# Designing an antibody Fv against a thioredoxin fold protein

The target is a thioredoxin fold domain-containing protein from Ilumatobacteraceae.

Target sequence: MNINTETREKRNLFARTRADAATTSPTVEPVIELDDDSFPTAITGCITIVDFWAPWCGPCKTLHPMFDKLADKHGTHPKLQFARVNVDTSPSAAEAFNIQSIPTLVVLNQSGQELDREVGLPGKRRLQRLARNARHTLSKGERQ

Starting Fv, numbered sequentially along each chain: VH: EVQLQESGTELVKPGASVKISCKASGYTFTRATMHWVKQRPEQGLEWIGYIYLRTLLTKYNEKFKVKATLTADQSSSTAYMQLNSLTSEDSAVYFCKRRDLSEEDTEYWGQGTTLTVSS VL: DIELTQSPSSLSASLGGKVTITCKASQDIFSGLGWYQHKPGKGPRLLIHYTSQLQPGIPSRFRGSGSGRDYSFSISNLEGGDIATYYCLQIKFGYTFGGGTKLEIK

A model of the two together, with the target as the first chain:
């Protein structure tokens, strides 16, 4: 049983924590910050929607609050997680997913296979559809 | 244009350590990874690890995690690989490779450093 | 760990001909595979990135294709300058080279 308590200042930033962390944390930003070391382990076991970005990318900054809201709305599902990868500091993750421009959103299944991607700044309806499709995929797998 | 110059051929005794350098010249961007690759005739190419030049973060192939230590001096655009506790298995040619995270997604290779471990 | 089985380990072909080299991964690597040329005395050279993306300056007679676990690389209109050892590299789950293919031209 994982306990997601008020941890002191997020010292470890969750690098190895699975996406089934409790959503009742005092923090309402359930987006996991990943890097090249934490990324391979963190994306297994859950469907992960990943926001690839960089600090110098204006459209990425526009996307951030929209993505945060999406994660807040859907982050209660134990097998669905939301993550963010800074391509400027995590080059191997960016290379592994052939990220050629940012922002790019990538939806990964529980084994790390890409299910969908959105290149560029998506509209609100497209973001919501990505999350709904991920939840539908999880429900479908549950029914066999 | 970026060019990579590796340190010269090394002949060392078993049990010693060696530090191989890879210096970039020309235009250099810190948003780049410097990778190291081992080449032996019967083993082909093996990836050792990289160091990200902007943050100095490292990532290693588990096989080399104890054997190799990757460092860099950002001010001189030089990356280093130290190999410890040398054995004959470490005799190989070692290449550095720079991969820039620019829009062009380009990469550059050094000429190789030949290491011979012999009594 | 991902294993890459590259075939054949050596090839001999005629000028102007065509060769094909294959690389099979131990699991799906989702097109995250590139092809390198390595000549003695020089560093390796990236020819093709991400299965089929030809690098700048590389002639179109070099081609890559494939998906899943199975990838192919071909060289058409072989020239003497193509004498080299060729390697596949997967970059999806860490970094793994194939065993190499030594190409000779008669």
């Amino acid at each position: 049983m994982n306990i997601n308590t008020e941890t002191r200042e997020k010292r470890n930033l969750f690098a190895r924590t699975r996406a089934d962390a409790a959503t009742t944390s005092p923090t309402v930003e359930p987006v996991i910050e990943l890097d090249d070391d934490s990324f391979p382990t963190a994306i297994t076991g859950c469907i992960t929607i990943v926001d690839f970005w960089a600090p110098w990318c204006g459209p990425c900054k526009t996307l951030h609050p929209m993505f945060d809201k999406l994660a807040d709305k859907h982050g209660t599902h134990p097998k669905l997680q939301f993550a963010r990868v800074n391509v400027d500091t995590s080059p191997s993750a960016a290379e592994a997913f052939n990220i050629q421009s940012i922002p790019t959103l990538v939806v990964l299944n529980q084994s790390g296979q890409e299910l969908d991607r959105e290149v560029g700044l998506p509209g609100k309806r497209r973001l919501q559809r990505l999350a709904r499709n991920a939840r539908h995929t999880l429900s479908k797998g549950e029914r066999q | 244009e970026v060019q990579l110059q590796e340190s010269g051929t090394e002949l060392v005794k078993p049990g010693a350590s060696v530090k191989i350098s890879c210096k970039a010249s020309g235009y250099t961007f810190t948003r780049a990874t410097m990778h190291w690759v081992k080449q032996r005739p019967e083993q082909g190419l093996e990836w050792i690890g990289y160091i990200y030049l902007r943050t100095l973060l490292t990532k290693y192939n588990e096989k080399f995690k104890v054997k190799a230590t990757l460092t860099a001096d950002q001010s001189s655009s030089t990356a280093y690989m130290q190999l410890n506790s040398l054995t004959s298995e470490d005799s190989a040619v070692y290449f550095c490779k720079r991969r820039d995270l620019s829009e062009e997604d380009t990469e550059y290779w050094g000429q190789g450093t030949t290491l011979t471990v012999s009594s | 760990d991902i294993e890459l089985t590259q075939s054949p380990s050596s090839l001999s072909a005629s000028l102007g001909g065509k060769v094909t080299i294959t690389c099979k991964a131990s699991q799906d690597i989702f097109s995250g595979l590139g092809w390198y040329q390595h000549k003695p005395g020089k560093g390796p050279r990236l020819l093709i990135h991400y299965t089929s993306q030809l690098q700048p300056g590389i002639p179109s007679r070099f081609r890559g294709s494939g998906s899943g676990r199975d990838y192919s690389f071909s060289i058409s209109n072989l020239e003497g300058g193509d004498i080299a050892t060729y390697y596949c590299l997967q970059i999806k789950f860490g970094y793994t080279f194939g065993g190499g293919t030594k190409l000779e031209i008669k």

All structures and binding outcomes here are predictions from computed models of the interface, not measurements.

## CDR-H3 and its neighbours

The first candidate has serine in place of heavy-chain Arg99, and the predicted interaction with the target is essentially unaffected. The CDR-H3 arginine lies against the target's helical Glu95 and forms a salt bridge with it, while serine hardly reaches it. That ion pair seems dispensable here. The starting design stays.

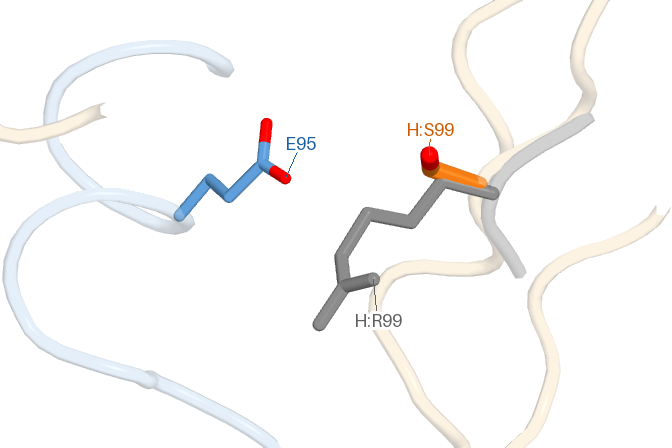
Serine (orange) in place of heavy-chain Arg99 (gray) beside the target's Glu95 (blue), with the old binder laid onto the new pose. These views use one predicted model apiece and draw its polar contacts as dashes; a bond that most other predictions lack is treated as absent in the text.

Proline in place of heavy-chain Thr55, with methionine in place of heavy-chain Leu101, decreases predicted affinity. Thr55 has no steady target contact, and Leu101 only grazes the target's Val87 and Pro91, yet the variant cannot be placed with confidence. Proline may distort CDR-H2, but the contacts do not explain the loss. Neither is kept.

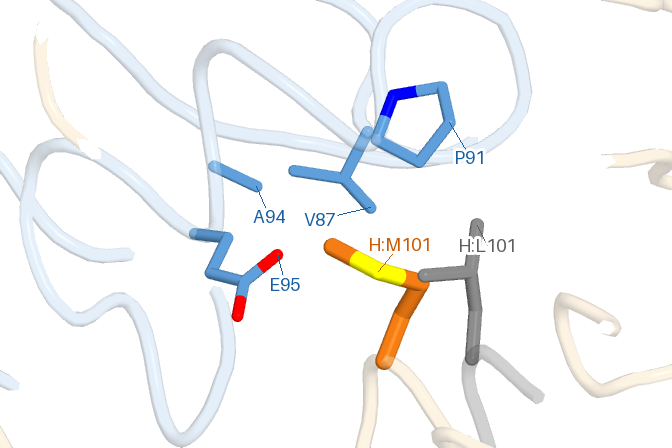
Methionine in place of heavy-chain Leu101, near the target's Val87, Pro91, Ala94 and Glu95.

Tyrosine in place of heavy-chain Arg99 yields a binder predicted to be tighter. The salt bridge goes, but the ring still rests against the target's Glu95. Taken with serine, this suggests that a broad contact surface can serve here without a charge. This becomes the best design so far.

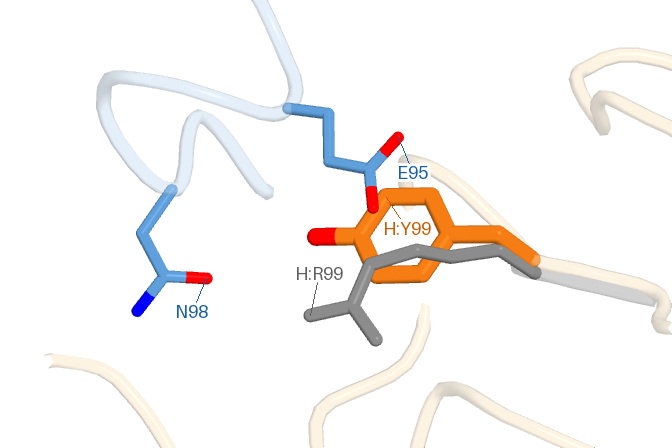
Tyrosine in place of heavy-chain Arg99, near the target's Glu95 and Asn98, with the old binder laid onto the new pose.

With isoleucine in place of heavy-chain Glu103 and arginine in place of heavy-chain Glu104, the modelled interaction suffers. Both glutamates brush the target's Gln100; afterwards the arginine lies against it and the isoleucine makes no lasting contact. The closer contact brings no net gain, perhaps because the loop's charge shifts so sharply. The pair is dropped.

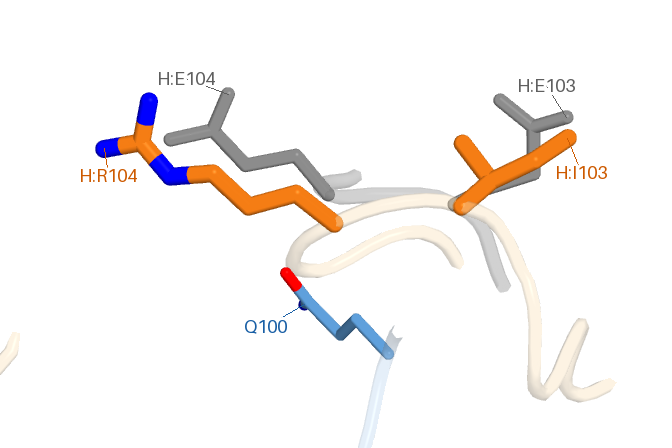
Isoleucine and arginine in place of heavy-chain Glu103 and Glu104, beside the target's Gln100.

Serine in place of heavy-chain Lys97 greatly decreases predicted affinity. The lysine only skims the target's Glu95, but without it the model finds no reliable binding arrangement. Sitting at the base of CDR-H3, it may support the loop or offset the nearby negative charge. Lys97 stays.

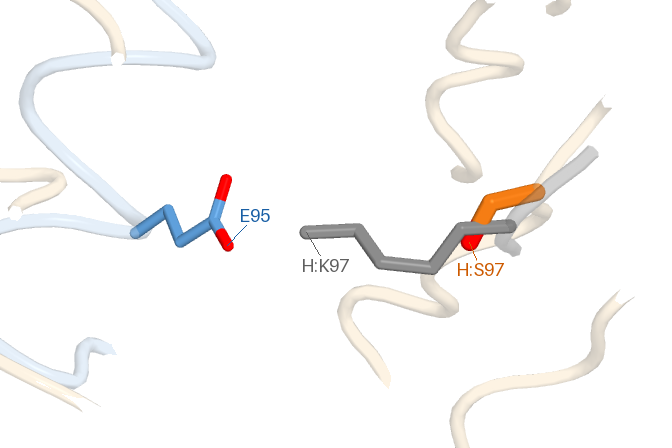
Serine in place of heavy-chain Lys97, near the target's Glu95.

## The light-chain loops and CDR-H2

Valine in place of light-chain Phe30 yields a binder computed to be about equivalent to the best design so far. The CDR-L1 ring lies against the target's Ser111 and Gly112, and valine shifts along that loop to Gly112 and Gln113. A smaller hydrophobic group apparently suffices in this pose, but it is not carried forward.

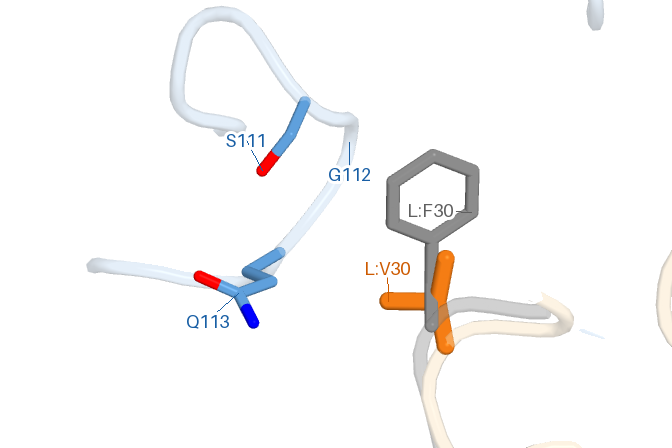
Valine in place of light-chain Phe30, beside the target's Ser111, Gly112 and Gln113.

With phenylalanine in place of heavy-chain Lys59 and glycine in place of light-chain Phe30, the predicted interaction suffers badly. Lys59 forms a salt bridge with the target's Asp37, which phenylalanine cannot do, and glycine leaves no side chain to meet the target's Ser111 and Gly112. The pose becomes uncertain. Either loss could be responsible, and both mutations are discarded.

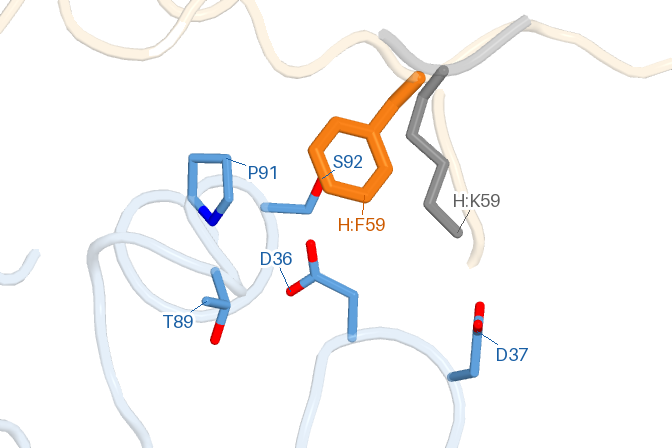
Phenylalanine in place of heavy-chain Lys59, near the target's Asp36, Asp37, Pro91 and Ser92, with the variant laid onto the earlier pose.

Methionine in place of light-chain Ile91 does not appreciably alter predicted affinity. Isoleucine in CDR-L3 contacts the target's Glu95, and the longer methionine also reaches Ala96. Heavy-chain His35 gains a hydrogen bond and Lys97 a salt bridge to the target's Glu95, while heavy-chain Tyr99 bonds to the backbone of the target's Ile99. These additions bring no clear benefit, so Ile91 stays.

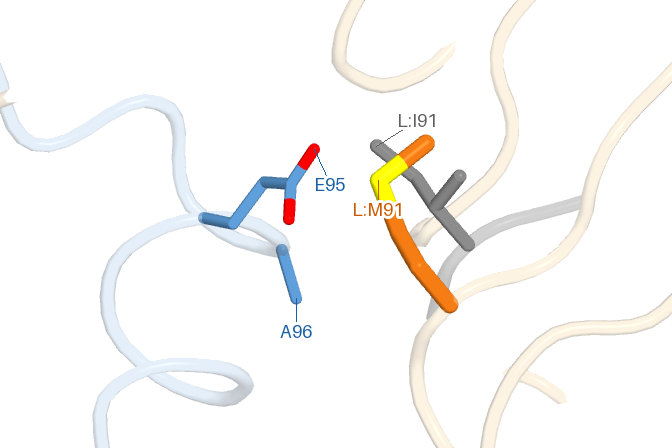
Methionine in place of light-chain Ile91, beside the target's Glu95 and Ala96.

Lysine in place of heavy-chain Thr55, with serine in place of light-chain Phe93, yields a binder expected to be looser. Lysine makes fuller contact with the target's Asp88 than threonine does, though without a salt bridge. Serine mostly gives up the ring's contact with the target's Pro40. Aromatic rings pair well with proline, so that loss is a plausible, unisolated cause. Neither is kept.

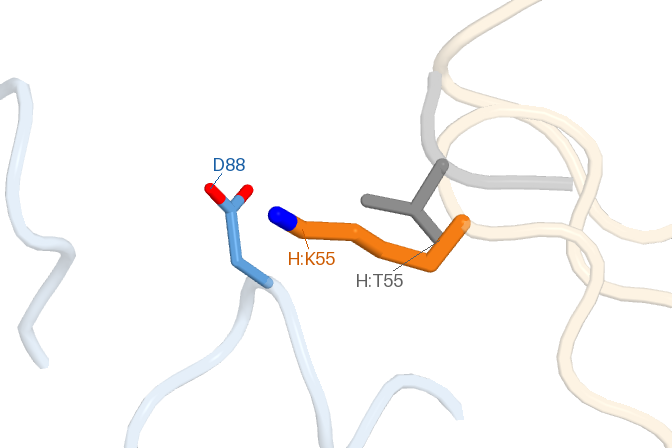
Lysine in place of heavy-chain Thr55, beside the target's Asp88.

## Around the target's Asp88 and Pro91

With glycine in place of heavy-chain Thr33 and lysine in place of heavy-chain Tyr52, the computed interaction suffers severely. Both original residues rest against the target's Pro91, and Tyr52 also contacts and hydrogen-bonds to its Asp88. The variant has no dependable placement. Lysine could in principle pair with the aspartate, but the mutations together probably strip too much cover from the proline. Both are dropped.

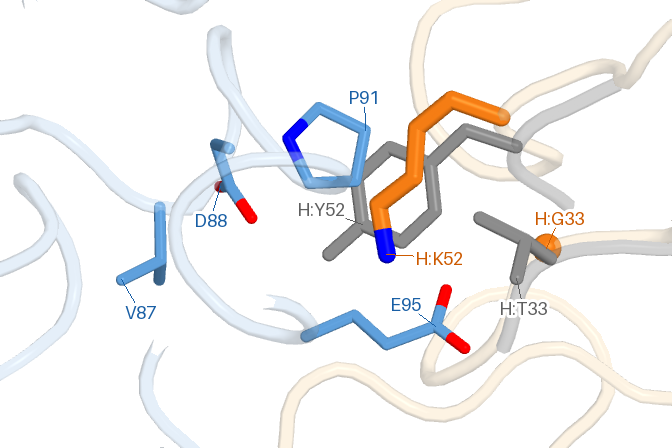
Glycine and lysine in place of heavy-chain Thr33 and Tyr52, near the target's Asp88 and Pro91, with the variant laid onto the earlier pose.

Threonine in place of heavy-chain Tyr50, with histidine in place of heavy-chain Arg54, sharply decreases predicted affinity. Tyr50 covers the target's Pro91 and hydrogen-bonds to its Ser92, while Arg54 lies against the target's Trp56 and forms a salt bridge with Asp88. The model cannot settle on a pose for the variant. Both replacements are shorter and histidine is mostly uncharged, so either could be at fault. The original residues stay.

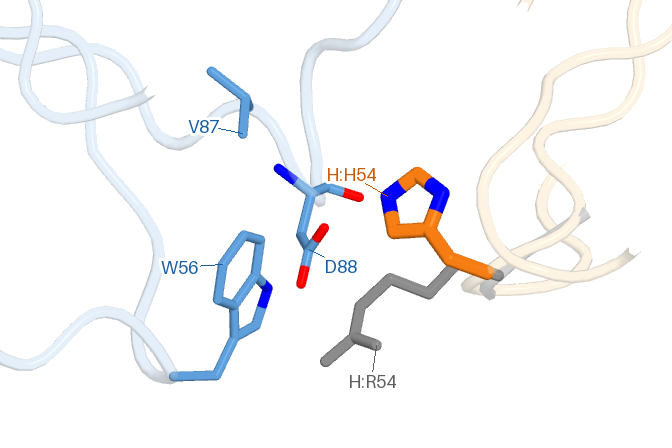
Histidine in place of heavy-chain Arg54, near the target's Trp56, Val87 and Asp88, with the variant laid onto the earlier pose.

Leucine in place of heavy-chain Thr33, with asparagine in place of heavy-chain Asp105, yields a binder modelled as tighter. Leucine keeps threonine's contact with the target's Pro91 and extends to Glu95. Asparagine grazes the target's Asn98 and Gln100, where aspartate has no steady contact. Heavy-chain His35 gains a hydrogen bond and Lys97 a salt bridge to the target's Glu95. Better filling along the helix and less negative charge may both help, though neither is tested alone. This is now the best design so far.

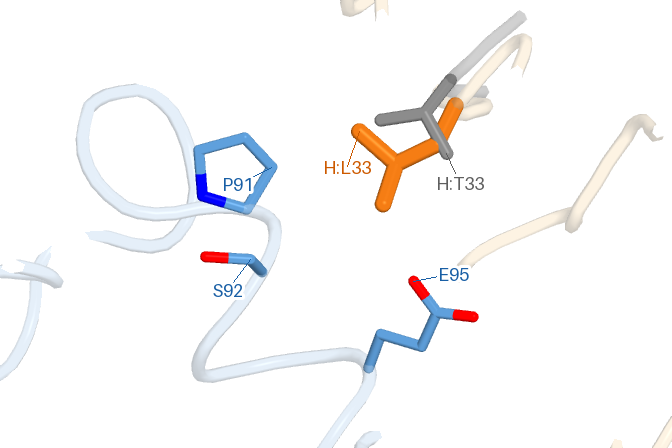
Leucine in place of heavy-chain Thr33, beside the target's Pro91, Ser92 and Glu95.

## CDR-L2 and the heavy-chain loops

With arginine in place of heavy-chain Tyr52 and phenylalanine in place of light-chain Tyr50, the predicted interaction suffers greatly. Tyr52 meets the target's Asp88 and Pro91, and the light-chain tyrosine lies against the target's Ala96 and Asn98. No trustworthy pose emerges afterwards. Phenylalanine loses only a hydroxyl, so suspicion falls on position 52, where lysine also accompanies a large loss, but neither test isolates it. Both tyrosines stay.

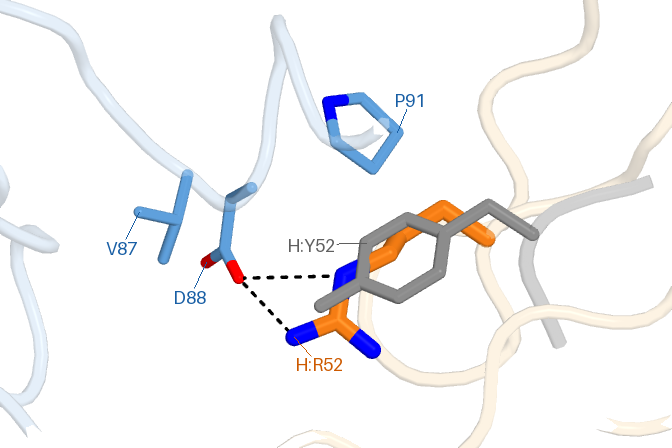
Arginine in place of heavy-chain Tyr52, near the target's Val87, Asp88 and Pro91.

Arginine in place of heavy-chain Tyr99, with glutamate in place of light-chain Gln55, greatly increases predicted affinity. The restored arginine still lies against the target's Glu95, but now hydrogen-bonds to its Asn98 instead of forming the original salt bridge. Light-chain position 55 has no steady target contact before or after.

The wider interface shifts too. Heavy-chain Arg31 bonds to the backbone of the target's Gln100, and light-chain Phe30 leaves the target's Gly112 for Pro40 and Ile43. Heavy-chain Lys97 loses its salt bridge, and light-chain Lys92 loses contact with the target's Phe97. Since tyrosine outperforms arginine in the starting background, the gain probably depends on context, perhaps Glu55 or the earlier Leu33 and Asn105. Both mutations are carried forward.

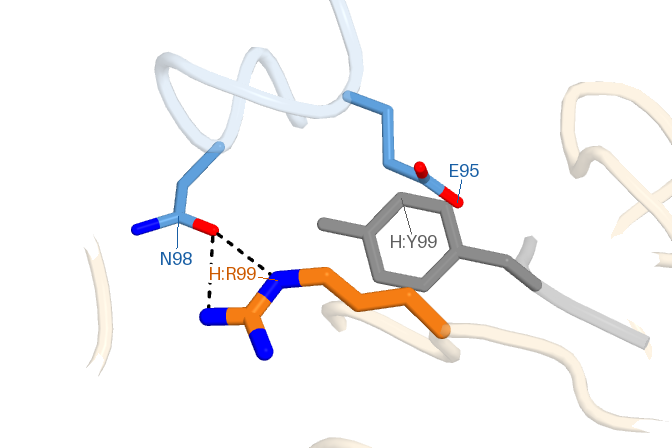
Arginine in place of heavy-chain Tyr99, beside the target's Glu95 and Asn98.

Proline in place of heavy-chain Arg54 yields a binder predicted to be far looser. The arginine's salt bridge to the target's Asp88 and its contact with Trp56 vanish, and proline makes no lasting contact instead. Light-chain Ser31 and His49 lose hydrogen bonds to the target's backbone, and new contacts from light-chain Phe30 and Tyr50 do not compensate. This single mutation points to Arg54 as an anchor, although proline may also bend the loop. Arg54 stays.

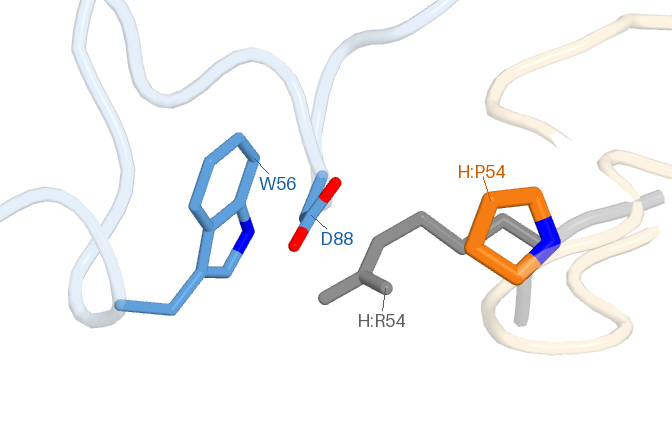
Proline in place of heavy-chain Arg54, near the target's Trp56 and Asp88.

## What the target wants from a binder

The best design overall differs from the start by heavy-chain Leu33 and Asn105 and light-chain Glu55, with heavy-chain Arg99 restored. It is predicted to bind far better than the start, through a confidently modelled interface.

Final sequence: VH: EVQLQESGTELVKPGASVKISCKASGYTFTRALMHWVKQRPEQGLEWIGYIYLRTLLTKYNEKFKVKATLTADQSSSTAYMQLNSLTSEDSAVYFCKRRDLSEENTEYWGQGTTLTVSS VL: DIELTQSPSSLSASLGGKVTITCKASQDIFSGLGWYQHKPGKGPRLLIHYTSQLEPGIPSRFRGSGSGRDYSFSISNLEGGDIATYYCLQIKFGYTFGGGTKLEIK

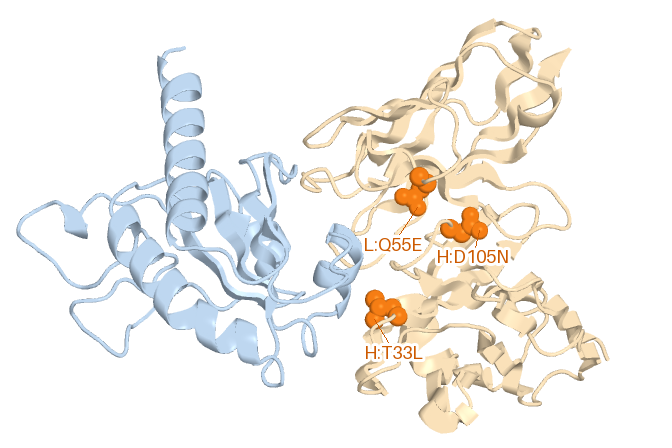
The final complex, with the target pale blue, the binder pale orange and side chains that differ from the start shown as orange spheres.

The predictions favor aromatic and aliphatic cover for the target's Pro91, supplied by heavy-chain Leu33, Tyr50, Tyr52 and Leu57. Beside it, they favor long basic side chains: heavy-chain Arg54 for the target's Asp88 and Trp56, and heavy-chain Lys59 for its Asp37. The target's Glu95 takes a hydrogen bond from heavy-chain His35 and contact from a large residue at heavy-chain 99, with arginine or tyrosine preferred according to context.

On the light-chain side, the favored design sets Phe30 and Phe93 against the target's Pro40 and Thr41, while Ser31, His49 and Tyr50 hydrogen-bond to the target's backbone at Ser111, Ala96 and Gly112 respectively.

The predictions argue against serine at heavy-chain 97 and proline at heavy-chain 54. Less firmly, because the mutations come in pairs, they disfavor shrinking the residues around the target's prolines or trading heavy-chain Tyr52 for a positive charge. Extra contacts alone do not ensure a better predicted binder.